Student: The target is the minor capsid protein from Ligilactobacillus: MATDLQAVLADNIQKELNISLVAGFLDPRKPNSIALTRLPGSHVVDEDYNGTQDVLYNFEITMQVASGDYSALKKAQEQLFVISDYLESITDLKEYDEKGQEVTKDFEFETLEVQSAPAELMADLKTVRCGLEIGVTVLKNRYKRSN

The starting minibinder is: SNMSEYERKEYAKSLADSMPVEELRAFNDYIAELFVKRVDEKGPLDEEEEDALYDEMNKYRIDVLAEVAKRRNQ

Modelled complex:
């Protein structure tokens, strides 16, 4: 896929929820930092006789808070639930150019599944990390690619 | 190696898709730790300088994944 699905997904989340999020690794110095990260297991799920593929891409969204800060943990979980609810409502992912016009993609959004409820992923003496996992399925044609 | 940026990203994606998830998370955590150390070493930074350093560290993350993927093809 020439289109960067991770960047498109991050853009849709940021614009719709009016929040800041990075596509990369979690910045441990910033409270309320949110990262969207690619996960293993992305693959072609199905293909028809015309070369149309169902392709699954896996991601996670994570936040990190100070250990023992119950208020910060509650707020992080609430924000992850807001993100989860939005993601479960999505019927399309859109890509726009700098003029605000929708650009042609070499894929078509099919579905997005939130694969886990917001959950604590790890904790140590200093930090608690929580997050959720998502799968995005798109249709693309292996023989027709954008120039 | 003279890989294009597109090739680096494709190699990095290939490795990230195929490695154990705990290894990918540990690597990303290592990059985050390195980023914090570099912020501390540079002293007080404004927001733009911190964002630029973050972007530099994220590029380094991709470059390392791409290099490891390339070596596995040898």
């Amino acid at each position: 896929m020439a289109t960067d699905l991770q960047a498109v997904l991050a853009d849709n989340i940021q614009k719709e929820l009016n929040i800041s999020l990075v596509a990369g690794f979690l910045d441990p110095r910033k409270p309320n930092s949110i990262a969207l990260t690619r996960l293993p297991g992305s693959h072609v799920v199905d293909e028809d006789y015309n070369g149309t593929q169902d392709v699954l891409y896996n991601f996670e969204i994570t936040m990190q808070v100070a250990s023992g800060d119950y208020s910060a943990l509650k707020k992080a979980q609430e924000q992850l639930f807001v993100i989860s609810d939005y993601l479960e409502s999505i019927t399309d992912l859109k890509e726009y150019d700098e003029k605000g016009q929708e650009v042609t993609k070499d894929f078509e959004f099919e579905t997005l599944e939130v694969q886990s409820a917001p959950a604590e992923l790890m904790a140590d003496l200093k930090t608690v990390r929580c997050g959720l996992e998502i799968g995005v399925t798109v249709l693309k044609n292996r023989y027709k690619r954008s120039n | 190696s003279n890989m294009s940026e597109y090739e680096r990203k494709e190699y990095a994606k290939s490795l990230a898709d195929s490695m154990p998830v705990e290894e990918l998370r540990a690597f990303n955590d290592y990059i985050a730790e390195l980023f914090v150390k570099r912020v501390d070493e540079k002293g007080p930074l404004d927001e733009e300088e911190e964002d630029a350093l973050y972007d530099e560290m994220n590029k380094y993350r991709i470059d390392v994944l791409a290099e490891v993927a390339k070596r596995r093809n040898q």

All structures and outcomes here come from computation, not from experiment.

The binder's A16, in helix 1, only grazes the target's L39 and P40. Is A16L predicted to retain, exceed or fall short of the starting design's binding?

Tutor: It falls far short, with no reliable placement on the target. Leucine may be too bulky here, though such slight contacts hardly explain the loss. The starting design remains our template, the best design so far.

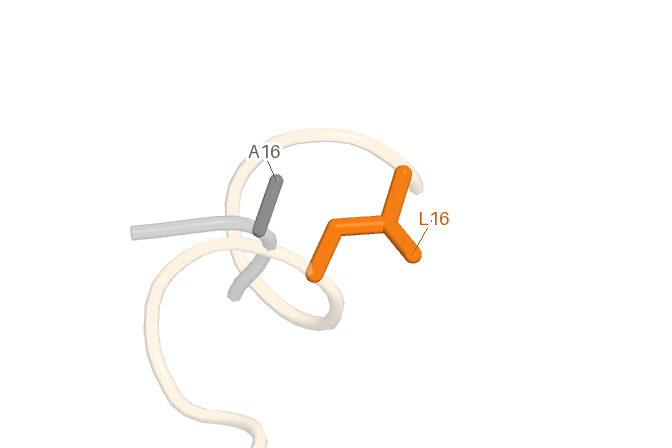
Close-up of A16L overlaid on the template's pose, with the old side chain gray, the new one orange, and no target residue (otherwise blue) near enough to draw. Each close-up shows one of several predicted models, with close polar atoms joined by dashes; the discussion ignores those that don't recur across predictions.

Student: The binder's A52, in helix 3, has no consistent contact with the target. Does A52R help, hurt or leave predicted binding unchanged?

Tutor: It hurts badly, and the binding mode becomes uncertain. The contacts offer no explanation, but evidently a position away from the interface is not automatically free to change.

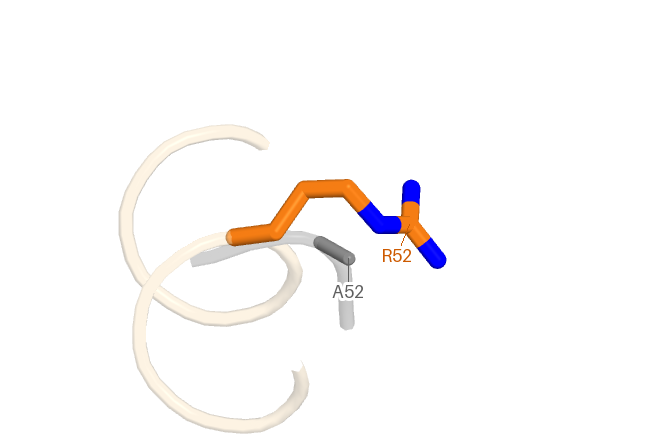
Close-up of A52R overlaid on the template's pose, with no target residue near enough to draw.

Student: In helix 2, the binder's V39 rests against the target's R29. With V39A, does predicted binding drop?

Tutor: Yes, steeply, and the candidate has no dependable pose. Alanine probably covers too little of the nonpolar stem of that arginine.

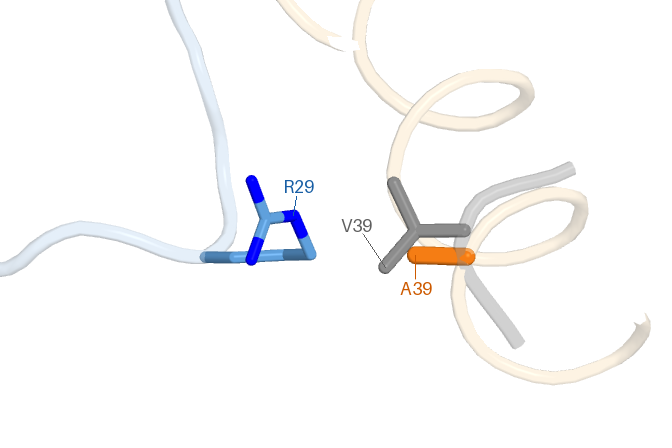
Close-up of V39A overlaid on the template's pose, with the target's R29.

Student: The binder's E50, in helix 3, forms a salt bridge with the target's R29. How does E50W compare with the template in predicted binding?

Tutor: It falls far short, and no convincing complex emerges. Tryptophan cannot form a salt bridge, and its large ring seems poorly suited to this charged patch.

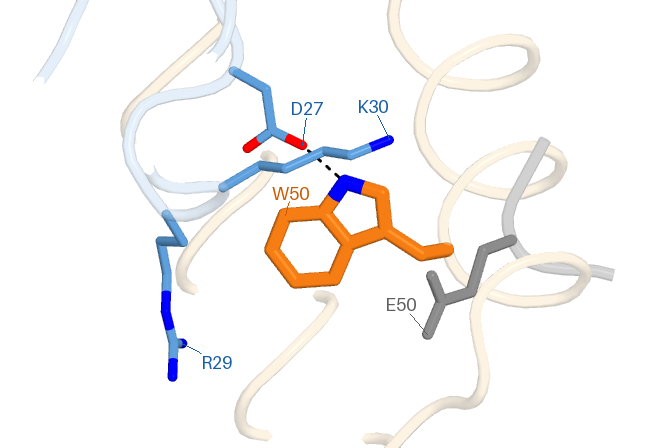
Close-up of E50W with the target's D27, R29 and K30.

Student: How do you rate E50R, which reverses the charge of that same partner of the target's R29?

Tutor: It helps predicted binding and becomes the template. R50 pairs with the target's D27, while the target's R29 leaves the binder's F35 and V39 and forms a salt bridge with the binder's D40. So the acid at 50 is replaceable, apparently because arginine, unlike tryptophan, allows a new set of charge pairs.

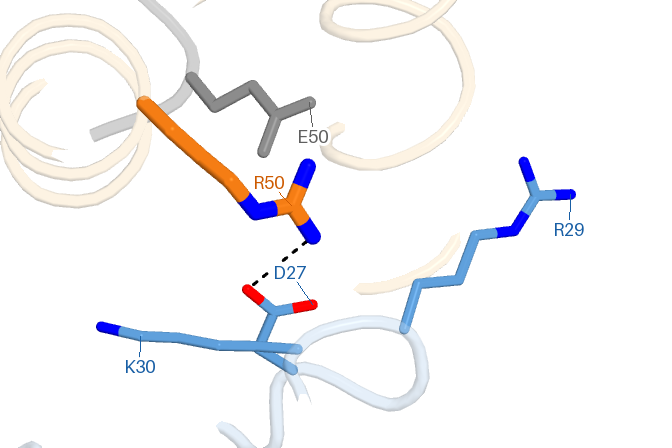
Close-up of E50R with the target's D27, R29 and K30.

Student: The binder's loop residue D17 has a salt bridge to the target's R38, a backbone hydrogen bond to G41, and both a hydrogen bond and close contact with S42. Does D17W lower predicted binding?

Tutor: Yes, sharply, leaving no trustworthy pose. A bulky ring may not fit where this loop meets the target's loop.

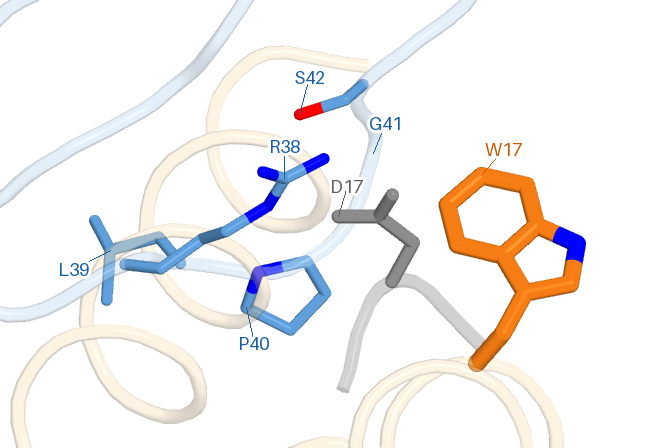
Close-up of D17W overlaid on the template's pose, with the target's R38 through S42.

Student: The binder's A32, in helix 2, nestles against the target's F25 and P28. Is A32V expected to match, beat or trail the template?

Tutor: It trails by a wide margin and cannot be docked with confidence. The fit is probably too close for a branched side chain, and valine also suits a helix less well than alanine.

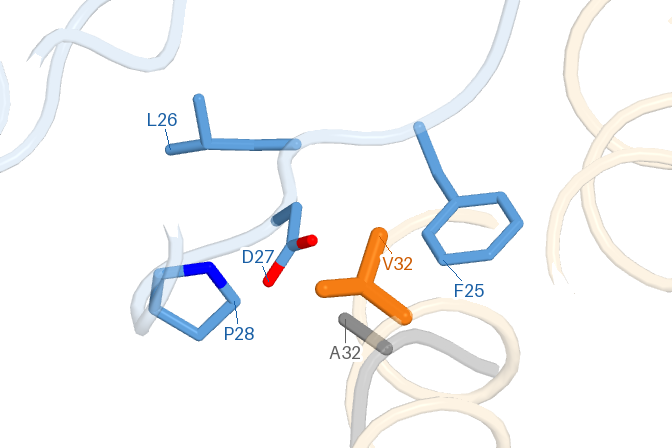
Close-up of A32V overlaid on the template's pose, with the target's F25 through P28.

Student: The binder's K13, in helix 1, lies against the target's R38, positive charge beside positive charge. Is K13Y helpful, harmful or neutral?

Tutor: It helps predicted binding greatly and is carried forward. Y13 keeps the contact with R38, likely offering a flat surface without the repulsion. The binder's Y6 now meets the target's A2 and D4, and the binder's K9 pairs with that D4. Meanwhile the binder's D17 loses its salt bridge to R38 and its hydrogen bond to S42.

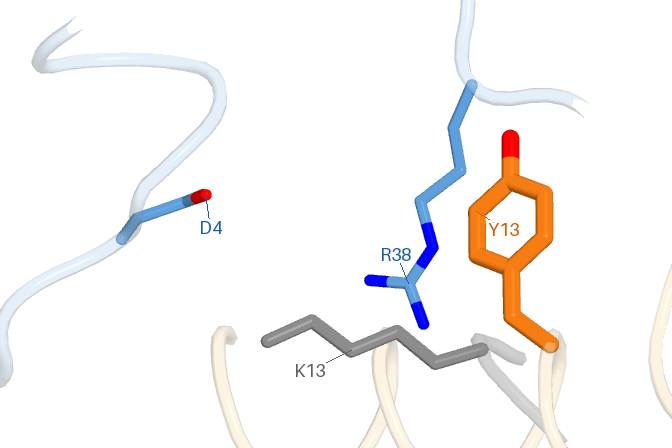
Close-up of K13Y with the target's D4 and R38.

Student: In helix 2, the binder's R25 forms salt bridges with the target's E60 and E133. Does predicted binding drop with R25T?

Tutor: Yes, a long way. T25 merely brushes the target's R129, presumably lacking both the reach and the charge for those acids. Helix 1 also loses contacts from Y6, K9 and E10 to the target's D4, Q6 and R38, respectively. The binder's D17 regains R38 and S42, but that does not compensate.

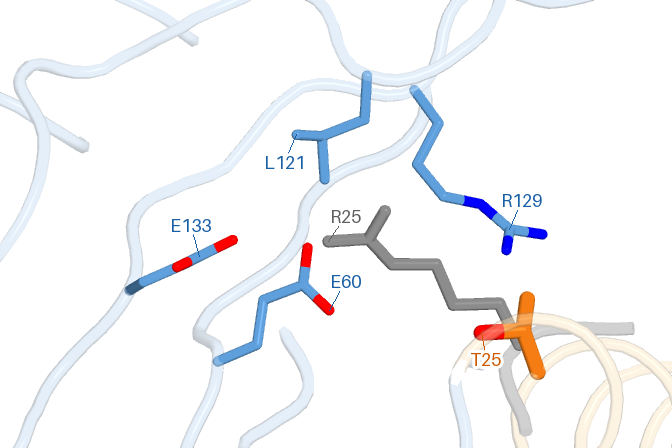
Close-up of R25T with the target's E60, L121, R129 and E133.

Student: The binder's S4, in a loop, has no lasting target contact. Its N58, in helix 3, hydrogen-bonds to the backbone of the target's A23 and leans on F25. Does S4T+N58Q retain, exceed or fall short of the template's predicted binding?

Tutor: It retains it, and the template stays. T4 is still off the interface, and Q58 keeps the contacts of N58, so a slightly longer amide seems able to do the same job.

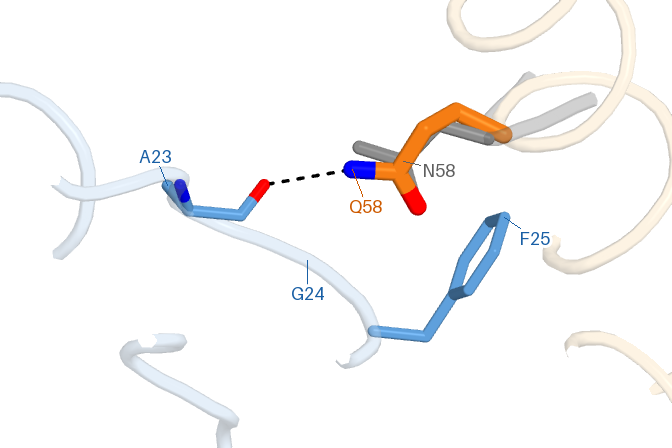
Close-up of N58Q with the target's A23, G24 and F25.

Student: The binder's E10, in helix 1, pairs with the target's R38, and its N58 again meets the target's A23 and F25. How do you rate E10Q+N58K?

Tutor: It hurts predicted binding severely, and the pose is left in doubt. Glutamine gives up the charge that complements R38, and lysine may be a poor substitute for the amide at 58. Either mutation, or both, could be responsible.

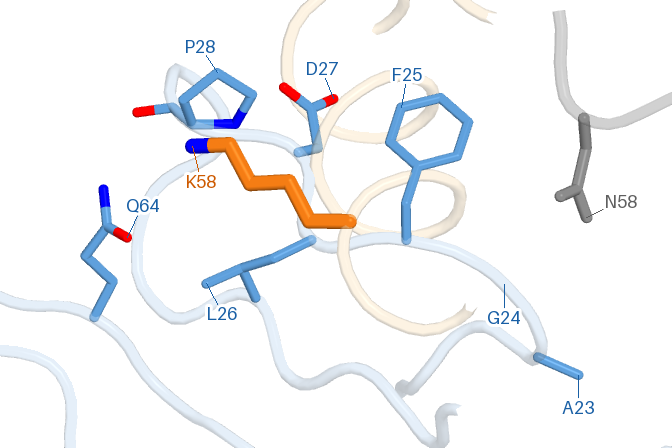
Close-up of N58K overlaid on the template's pose, with the target's A23 through P28 and Q64.

Student: The binder's Y6, in helix 1, lies across the target's A2, T3 and D4. Does Y6W weaken predicted binding?

Tutor: Yes, it drops. W6 still touches A2 and T3 but loses D4, which suggests that the larger ring fits this stretch less well.

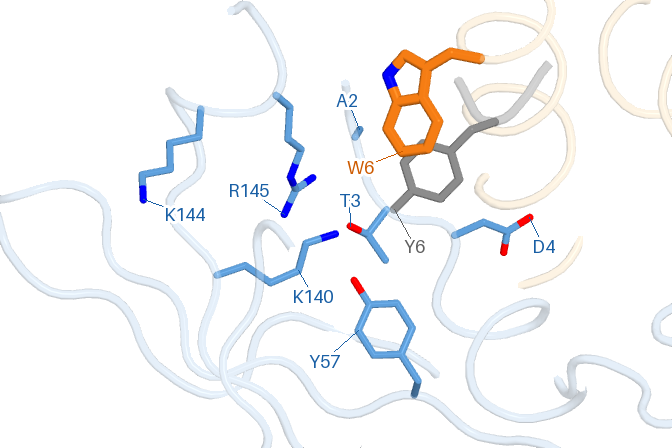
Close-up of Y6W with nearby target residues, including A2, T3, D4 and K140.

Student: The binder's D40, in helix 2, has that salt bridge with the target's R29. Where does D40E stand against the template in predicted binding?

Tutor: It falls far short. E40 makes only glancing contact with R29. The charge is unchanged, so the extra carbon probably puts the acid out of position.

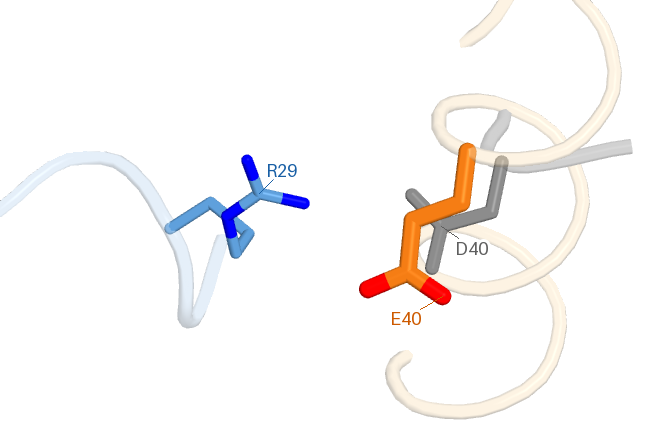
Close-up of D40E with the target's R29.

Student: Back at the binder's Y6, over the target's A2, T3 and D4, does Y6S help, hurt or make no difference?

Tutor: It hurts predicted binding. S6 has no stable contact, and the binder's K9 and E10 lose their bonds to the target's Q6 and R38. The binder's D17 trades its hydrogen bond to G41 for contacts with R38 and S42. With both a larger and a smaller residue doing worse, tyrosine seems well sized to seat helix 1.

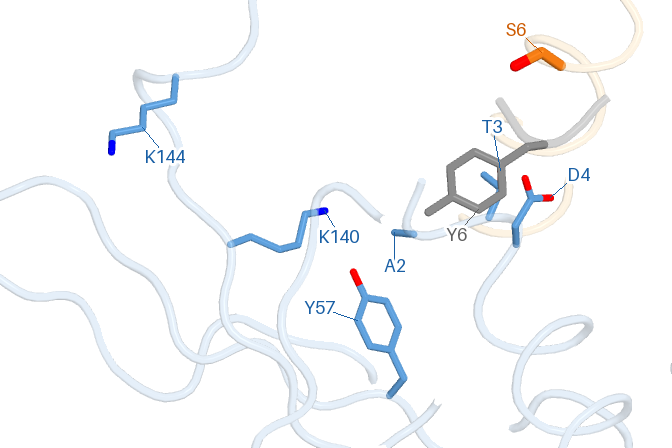
Close-up of Y6S with nearby target residues, including A2, T3, D4 and K140.

Student: In helix 2, the binder's L24 touches the target's L39 and P40, and its V36 touches the target's P28 and R29. Does predicted binding drop with L24F+V36L?

Tutor: No, it climbs, and this candidate becomes the template. F24 spans the target's T37 through P40, while L36 keeps the partners of V36. The binder's Y13 adds contact with L39 and P40 and a hydrogen bond to the backbone of R38, though its D17 loses the bond to the target's G41. Fuller nonpolar packing is a plausible reason, but neither mutation can be credited alone.

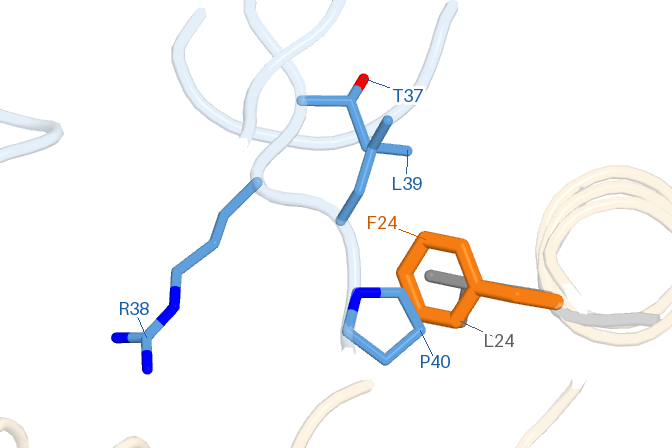
Close-up of L24F with the target's T37 through P40.

Student: The binder's D17 now only skims the target's P40, G41 and S42. Does D17S retain, exceed or fall short of the template's predicted binding?

Tutor: It retains it, so the template is unchanged. S17 lightly touches P40 and G41. The acid seems dispensable by now, and the loss with tryptophan may reflect bulk, although that was on an earlier template.

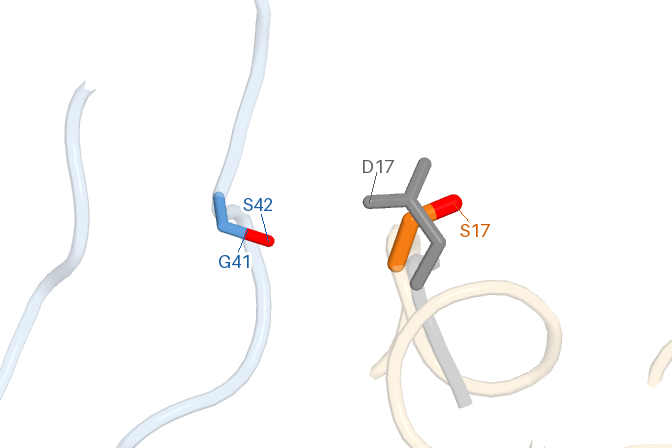
Close-up of D17S with the target's G41 and S42.

Student: Which design is best overall?

Tutor: The one carrying K13Y+L24F+V36L+E50R, predicted to bind far better than the start, with a confidently modelled interface: SNMSEYERKEYAYSLADSMPVEEFRAFNDYIAELFLKRVDEKGPLDEEERDALYDEMNKYRIDVLAEVAKRRNQ

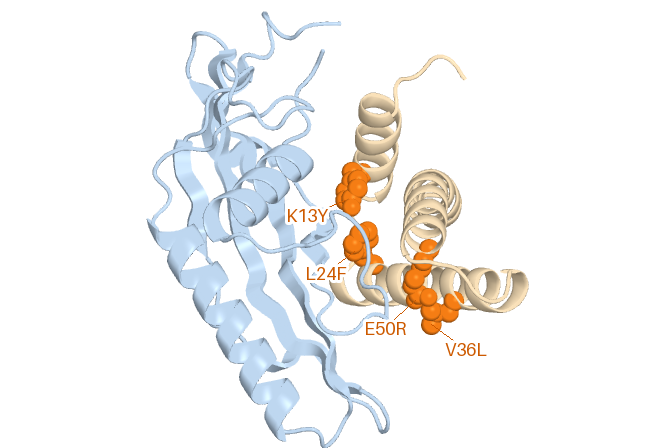
The whole final complex, with the target pale blue, the binder pale orange, and side chains that differ from the start as orange spheres.

Student: What does this target want from a binder?

Tutor: The predictions favor nonpolar cover on two patches. The target's F25 is surrounded by the binder's N28, I31, A32, F35, Y54, M57, N58 and R61, with L36 beside it on the target's P28. Position 32 prefers small alanine to valine, and an amide at 58 bonds to the target's backbone. The target's T37 through P40 takes aromatic rings from the binder's Y13 and F24, the latter supported only together with L36. A further tyrosine, at binder position 6, suits the target's N-terminus.

Around these patches, the predictions favor matched charges of the right length. The binder's R25 reaches the target's E60 and E133, its R50 meets D27, and its K9 meets D4. The binder's acids E10, D29, D40 and D51 pair with the target's R38, R129, R29 and K30, respectively.

They disfavor a positive charge at binder position 13, added bulk at 16, 17 or 32, tryptophan at 6 or 50, and arginine at 52. They also argue against shrinking the binder's Y6, R25 or V39, or lengthening its D40, even with the charge preserved.